# Substitutions in a minibinder against an LTXXQ motif family protein

The target is an LTXXQ motif family protein from Tenacibaculum.

Target sequence: MKFNKMKKHLLLLFCFVFLSSLIKAQDRHKQGRHEKIRAYKVAHITDKLNFSSQEAEKFWPVYNEYNDQMMKLHKEERYKIKKRIDELGGIDKLTEDQAKEILGHITNVETKRNELKSSFFNEVSKFLSYRQILKLEVAEHEFNRKLLRKLRGSKKFKH

Starting binder: DDDDDDDEDFDDKQSIYLAKFTIKYQEFKKENGLDDNEELLFDFLVFVMIILRALKKLGGKISEEVYEFLFPFLLFFAKFDAKLSDDDDDDD

Structure prediction before any mutation:
Amino acid sequence: MKFNKMKKHLLLLFCFVFLSSLIKAQDRHKQGRHEKIRAYKVAHITDKLNFSSQEAEKFWPVYNEYNDQMMKLHKEERYKIKKRIDELGGIDKLTEDQAKEILGHITNVETKRNELKSSFFNEVSKFLSYRQILKLEVAEHEFNRKLLRKLRGSKKFKH
Amino acid sequence: DDDDDDDEDFDDKQSIYLAKFTIKYQEFKKENGLDDNEELLFDFLVFVMIILRALKKLGGKISEEVYEFLFPFLLFFAKFDAKLSDDDDDDD
């Protein structure tokens, strides 16, 4: 179905105004915050790296897989460490040998995280320059700091 | 619903289209000498995510036609927003 130019523009304006109102209501439901954060991250990284459309098509599937693997590693290993401490009665009840063991697990998680990051760099280096990969590292750091401030609002809890 | 594609493929397509909108927005700003409006861009990208999710629920395919249909909205509002910001006629 084809619209004339004026009717098309009026329909577009009307839809945008109504959907802007829905977006604000969704943001208050906190589900919208997760989706908004995702959109922010995509926009931030894409802009900082000045991606072409072809680069974006290659990058985002690889990045999403890397991010999913990183989140999985973080959650599972952190849960294992917490569960281990709880099974032993809490930090104050650990023997020195048990504390040393848990510190070893923490170190191992950091090693696995670095291995995953190195594998990711190797994959994206097939179509990104090393300068672009370095810009990605800087952009992620900046985004995480910016995100933390927005999620906590304009101020931390004070006392 | 009637699609055997998993959510991973949808997330990748969603990220790709959000990136493509961002790229076109930045090109448009450069070509027109416009300042950044992160709020407008982000609100539009959330709108795109809502549309793409609705299309998935209805069994629709995400295609270049969706991109080409939605993109003029972004450009139009970016230009309109720039006019509102320049209502004071930046004579500086």
């Amino acid at each position: 179905m084809k619209f004339n130019k004026m009717k098309k523009h009026l329909l577009l304006l009307f839809c945008f105004v109504f959907l802007s109102s829905l977006i604000k209501a969704q943001d208050r439901h906190k589900q919208g915050r997760h989706e908004k954060i995702r959109a922010y991250k995509v926009a931030h990284i894409t802009d900082k790296l000045n991606f072409s459309s072809q680069e974006a098509e290659k990058f985002w599937p690889v990045y999403n897989e890397y991010n999913d693997q990183m989140m999985k590693l973080h959650k599972e290993e952190r849960y294992k460490i917490k569960k281990r401490i709880d099974e032993l009665g809490g930090i104050d009840k650990l023997t020195e040998d048990q504390a040393k063991e848990i510190l070893g697990h923490i170190t191992n998680v950091e090693t696995k995280r670095n291995e995953l990051k190195s594998s990711f760099f190797n994959e994206v280096s097939k179509f990104l320059s090393y300068r672009q990969i370095l810009k990605l590292e800087v952009a992620e750091h900046e985004f995480n700091r910016k995100l933390l401030r927005k999620l906590r609002g304009s101020k931390k809890f004070k006392h | 619903d009637d699609d055997d594609d998993d959510d991973e493929d949808f997330d990748d397509k969603q990220s790709i289209y959000l990136a493509k909108f961002t790229i076109k927005y930045q090109e448009f700003k450069k070509e027109n000498g416009l300042d950044d409006n992160e709020e407008l861009l982000f609100d539009f990208l959330v709108f795109v995510m809502i549309i793409l999710r609705a299309l998935k629920k209805l069994g629709g395919k995400i295609s270049e036609e969706v991109y080409e249909f939605l993109f003029p909205f972004l450009l139009f509002f970016a230009k309109f927003d720039a006019k509102l910001s320049d209502d004071d006629d930046d004579d500086d």

Every structure and outcome here is a computed prediction, and nothing was measured.

## S15G, Q26N and F73R

Q: What happens when the binder takes S15G, Q26N and F73R?

A: The variant ranks far worse than the start. Binder S15 had rested on target W60 and hydrogen-bonded to target N64, while binder Q26 hydrogen-bonded to target D47; F73 had no stable contact. No reliable pose emerges. Glycine removes the hydroxyl and may loosen helix 1.

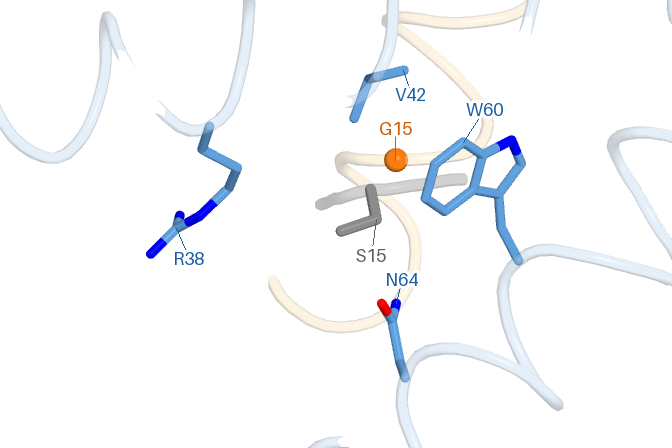
S15G near target W60 and N64, with the old side chain gray, the new one orange and target residues blue. The close-ups each come from a single predicted structure, whose polar contacts are dashed; the description keeps to bonds found in a majority of the models.

## Q26M, M49A and F73Y

Q: How do Q26M, M49A and F73Y fare?

A: The score is essentially unchanged, and the start stays. In a shifted pose, binder M26 leans on target D47 instead of hydrogen-bonding to it. Binder M49 had covered target E35 and A39, but alanine only grazes E35. Position 73 still lacks a consistent partner.

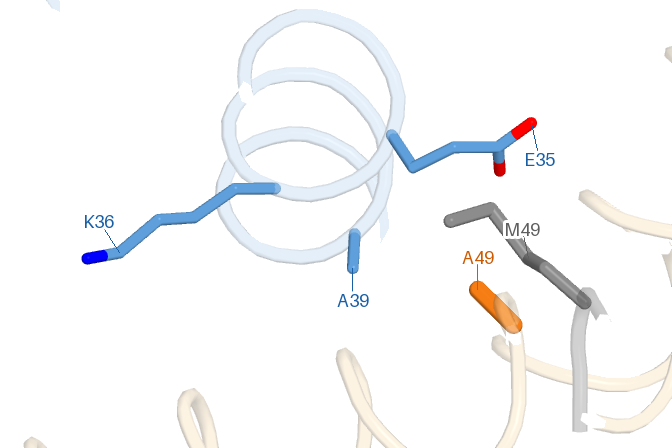
M49A near target E35, K36 and A39.

## K20M, I23V and F47H

Q: What about K20M, I23V and F47H?

A: This variant is far inferior by the score, with no dependable pose. Methionine cannot keep binder K20's salt bridge to target E57. Valine shortens a side chain that reached target T46, F51 and S52, and histidine brings polarity where phenylalanine met target L19. Any of these could matter.

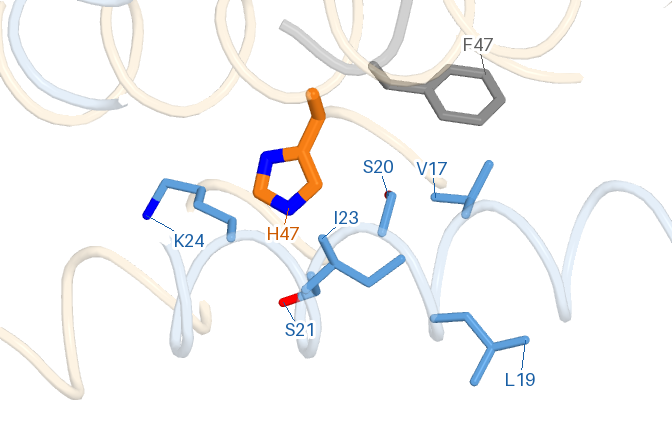
F47H near target L19, S20 and I23.

## I16A, E38D and L45Q

Q: Where do I16A, E38D and L45Q leave the design?

A: It ranks far worse, and the binder cannot be placed with confidence. Binder I16 had lain against target E57 and P61, E38 had paired with target K146, and L45 had brushed target A39 and A43. The shorter side chains at 16 and 38 may no longer reach.

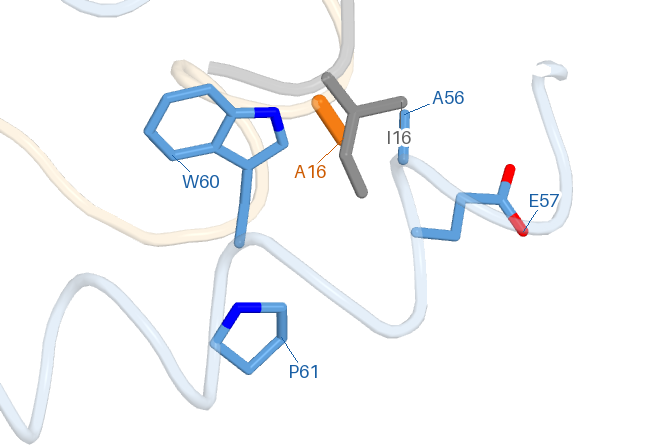
I16A near target E57, W60 and P61.

## Q26K and F42I

Q: What comes of Q26K with F42I?

A: The pair is far superior by the score and becomes the best design so far. Binder K26, in helix 1, replaces a hydrogen bond to target D47 with packing and a salt bridge, a natural match of charges. In helix 2, F42 had touched target Y40 and A43, whereas the smaller I42 meets K36 and Y40. The pose shifts, and binder M49 gains target R38. Neither substitution can be credited alone.

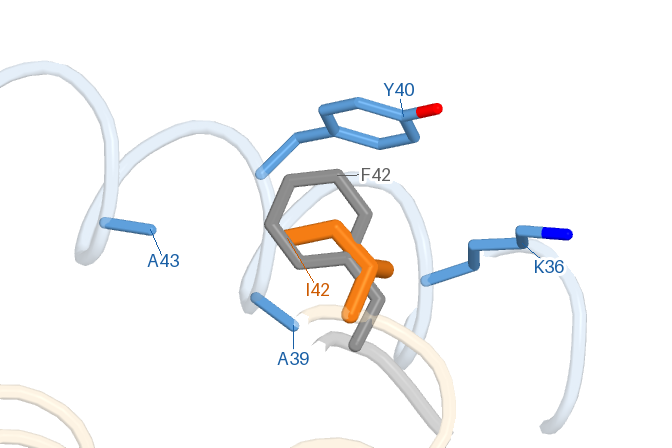
F42I near target K36, A39, Y40 and A43.

## S15Y and A19W

Q: How does the design respond to S15Y and A19W?

A: It ranks far worse than the best design so far. Binder S15 had hydrogen-bonded to target R38 and N64 beside W60, and binder A19 had sat against target T46. No trustworthy pose remains, suggesting that two large rings overfill this face of helix 1.

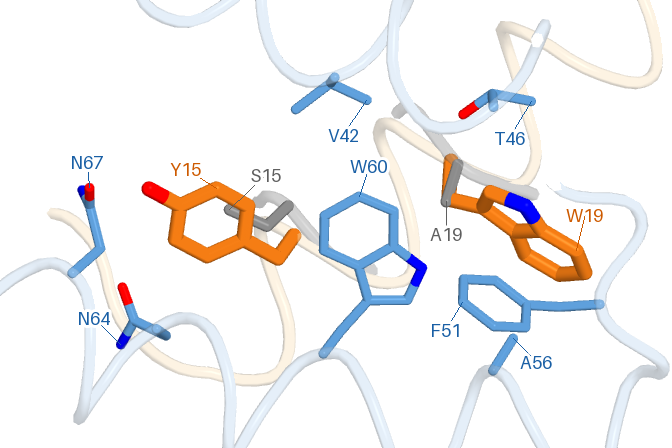
S15Y and A19W near target T46, W60 and N64.

## S15F and I23V

Q: And S15F together with I23V?

A: By the score this is far inferior, and the pose is uncertain. Phenylalanine cannot supply serine's hydrogen bonds, and valine offers less surface to target T46, F51 and S52. I23V has now appeared in two poor variants, though never alone.

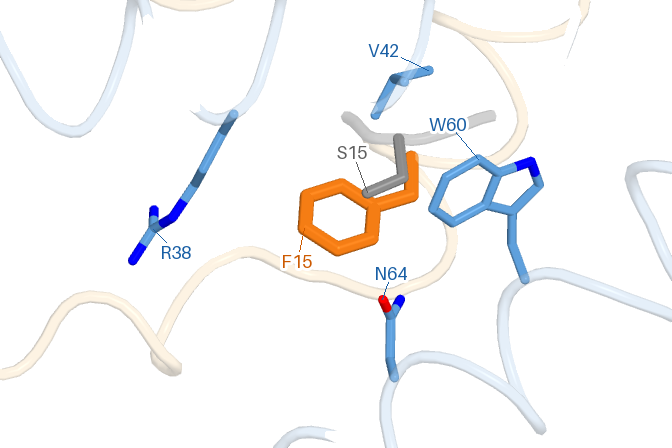
S15F near target R38, W60 and N64.

## A19T, L45Y and F69V

Q: What do A19T, L45Y and F69V bring?

A: The variant ranks far worse. Yet binder T19 adds hydrogen bonds to target T46 and W60, plus packing on F51 and A56, and binder Y45 presses on target A39, which leucine only skimmed. Meanwhile, position 69 loses target F16, and binder D11, Q14 and S15 lose their hydrogen bonds to target R38. Those losses may outweigh the gains.

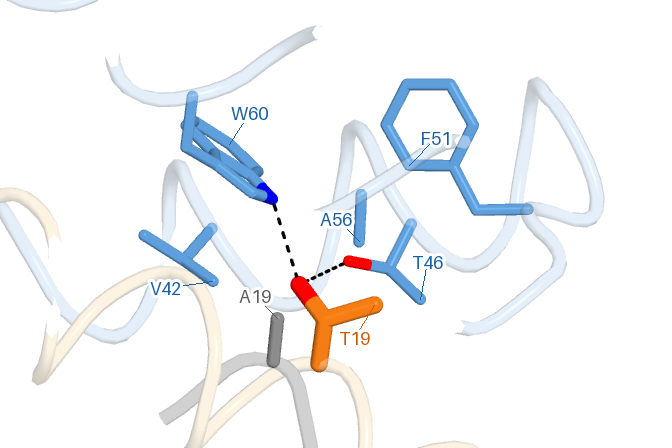
A19T near target T46, F51, A56 and W60.

## M49L and F69W

Q: How do M49L and F69W compare?

A: They rank worse than the best design so far. Binder M49 had spanned target E35, R38 and A39, but branched leucine keeps only E35. Tryptophan at 69, in helix 3, does not retain phenylalanine's contact with target F16. Reduced packing is a plausible cause.

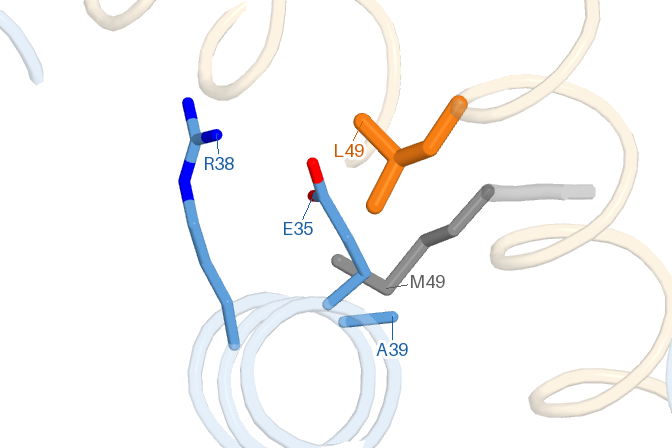
M49L near target E35, R38 and A39.

## V46L and F47S

Q: What follows from V46L and F47S?

A: The result is inferior by the score. Binder L46 keeps target K36 and adds E35. Next door, F47 had covered target F16 and S20, while serine touches target L19 instead. Losing the ring against a greasy target segment may cost more than leucine adds.

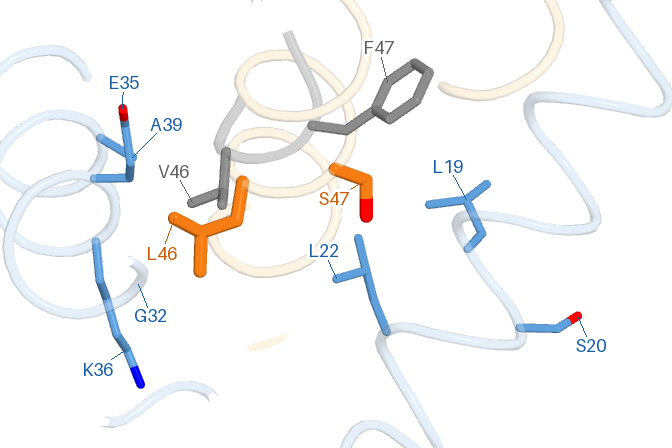
V46L and F47S near target L19, S20, E35 and K36.

## A19G, I51W and F76M

Q: Where does the variant with A19G, I51W and F76M rank?

A: Far worse. Without alanine's methyl group, binder position 19 merely grazes target V42 and T46. W51 loses isoleucine's packing on target F16, and position 76 trades a faint contact with target L10 for one with L11. Thinner packing and a more flexible helix 1 could both contribute.

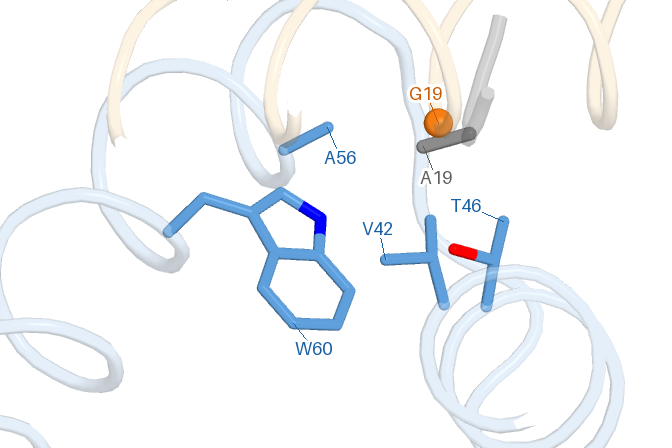
A19G near target V42, T46 and W60.

## K26H and D43Y

Q: What is the effect of K26H and D43Y?

A: The design ranks worse. Binder H26 still touches target D47, but this mostly uncharged side chain forms no salt bridge. Binder D43's bridge to target K36 goes too, as tyrosine instead rests on target L22 and hydrogen-bonds to target Q26. The new contacts apparently do not repay the lost charge pairs.

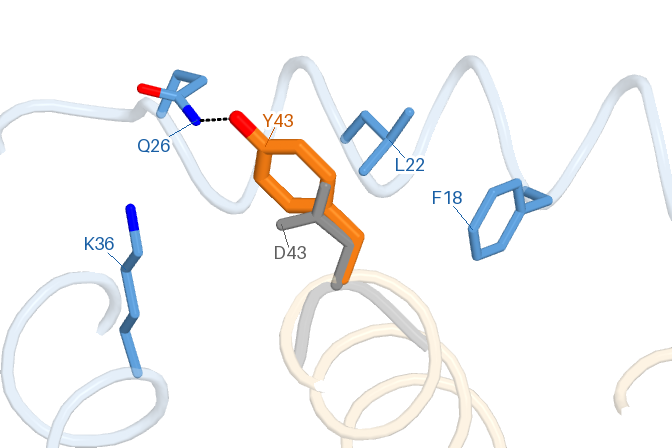
D43Y near target L22, Q26 and K36.

## S15Q, I50E and R53N

Q: How does the binder do with S15Q, I50E and R53N?

A: It is far inferior by the score. In a shifted pose, binder Q15 keeps target W60 and N64 and adds V42, but loses R38. Binder I50 had touched target K24; glutamate hydrogen-bonds to target S21 but lies near the like-charged E35. N53 gives up arginine's salt bridge to that same target E35. Both helix 2 substitutions probably make this acidic site less welcoming.

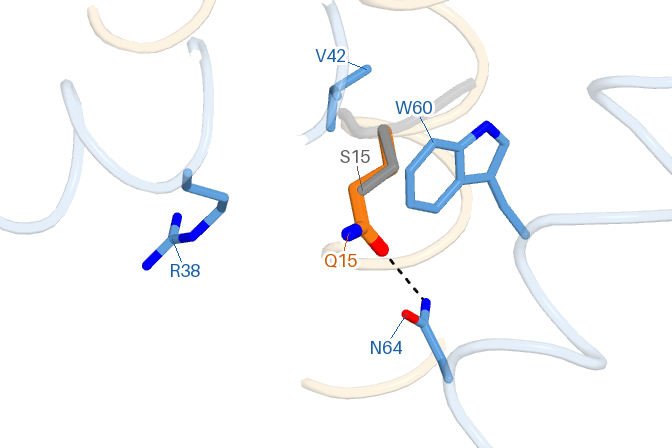
S15Q near target R38, V42, W60 and N64.

## D12N, A19S and M49Q

Q: What happens with D12N, A19S and M49Q?

A: This variant ranks better and is carried forward. Binder N12 keeps aspartate's contacts with target P61 and N64. S19 turns simple packing on target T46 into hydrogen bonds with T46 and W60. Binder Q49 loses target A39 but still lies along E35 and R38, now hydrogen-bonding to the E35 backbone and to R38. Binder D11 and S15 lose their own bonds to target R38.

The added polar contacts may explain the gain. However, T19 bonded to the same partners in a much poorer variant, so those bonds do not guarantee improvement.

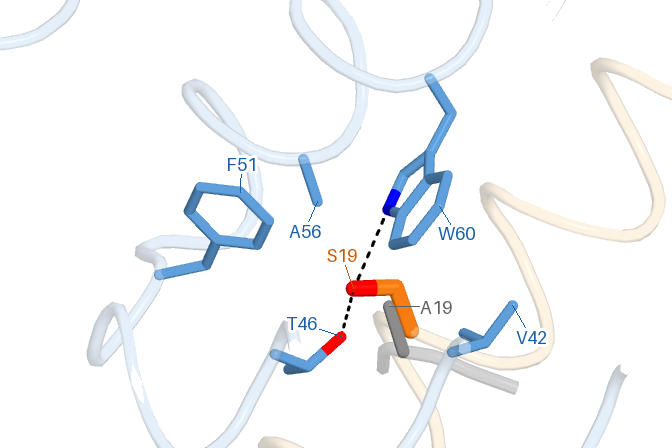
A19S near target T46 and W60.

## L45I and D92E

Q: What do L45I and D92E do?

A: They rank far worse than the best design so far. Binder position 45 still meets target A39, and terminal position 92 has no regular partner either way. But the pose shifts, breaking binder E38's salt bridge to target K146 and the contacts of binder L18 and Q49 that respectively pack on and hydrogen-bond to target R38. Isoleucine's branching near the backbone may be responsible, though the local contacts do not explain the drop.

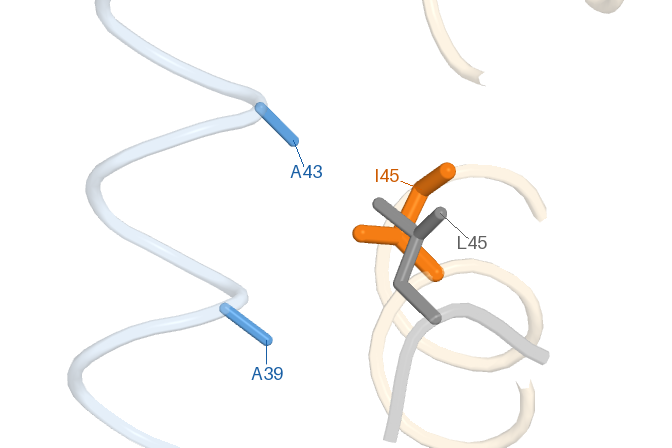
L45I near target A39 and A43, with the old binder laid onto the new pose.

## I16H, D43I and I51Y

Q: How do I16H, D43I and I51Y turn out?

A: By the score, the variant is far inferior. Binder I16 had covered target E57, W60 and P61; histidine keeps only E57. Nearby, binder K20 loses target S53 and its salt bridge to E57. Positions 43 and 51 make at most glancing contact before or after, so the damage likely centers on helix 1.

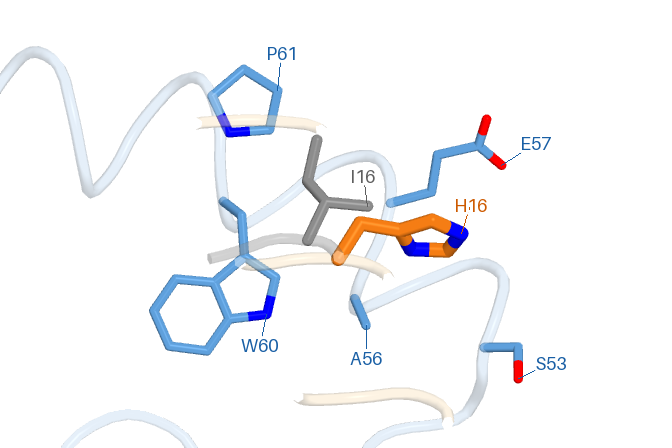
I16H near target E57, W60 and P61.

## What the target wants

The best design overall carries D12N, A19S, Q26K, F42I and M49Q. It ranks far better than the start, with a confidently predicted interface.

Final binder: DDDDDDDEDFDNKQSIYLSKFTIKYKEFKKENGLDDNEELLIDFLVFVQIILRALKKLGGKISEEVYEFLFPFLLFFAKFDAKLSDDDDDDD

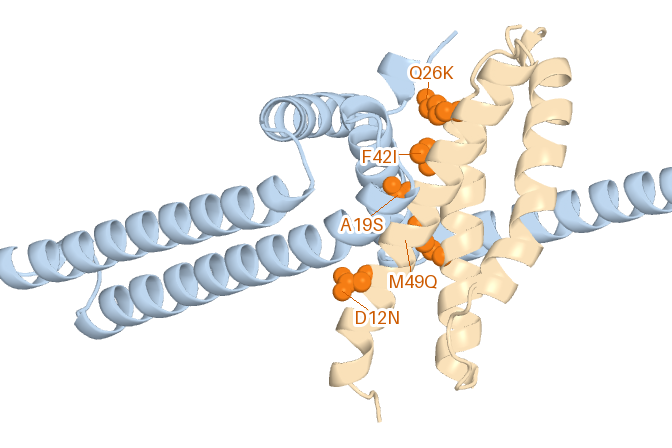
The final complex, with the target pale blue, the binder pale orange and side chains that differ from the start as orange spheres.

Because substitutions came in groups, each preference is an inference. Along binder helix 1, the predictions favor serines at 15 and 19, hydrogen-bonding around target N64, W60 and T46. They favor isoleucines at 16 and 23, against target P61 and F51 respectively, and lysines at 20 and 26, pairing with target E57 and D47.

In binder helix 2, they favor E38 opposite target K146, I42 on target K36 and Y40, and L45 on target A39. Glutamine at 49 links target E35 and R38, and arginine at 53 pairs with target E35. Binder F47 and I50, with the phenylalanines of helix 3, cover the target's hydrophobic N-terminal segment.

The predictions argue against glycine or bulky rings at binder positions 15 and 19, replacing I16 or L45, stripping the ring from 47, adding negative charge near target E35, and giving up salt bridges.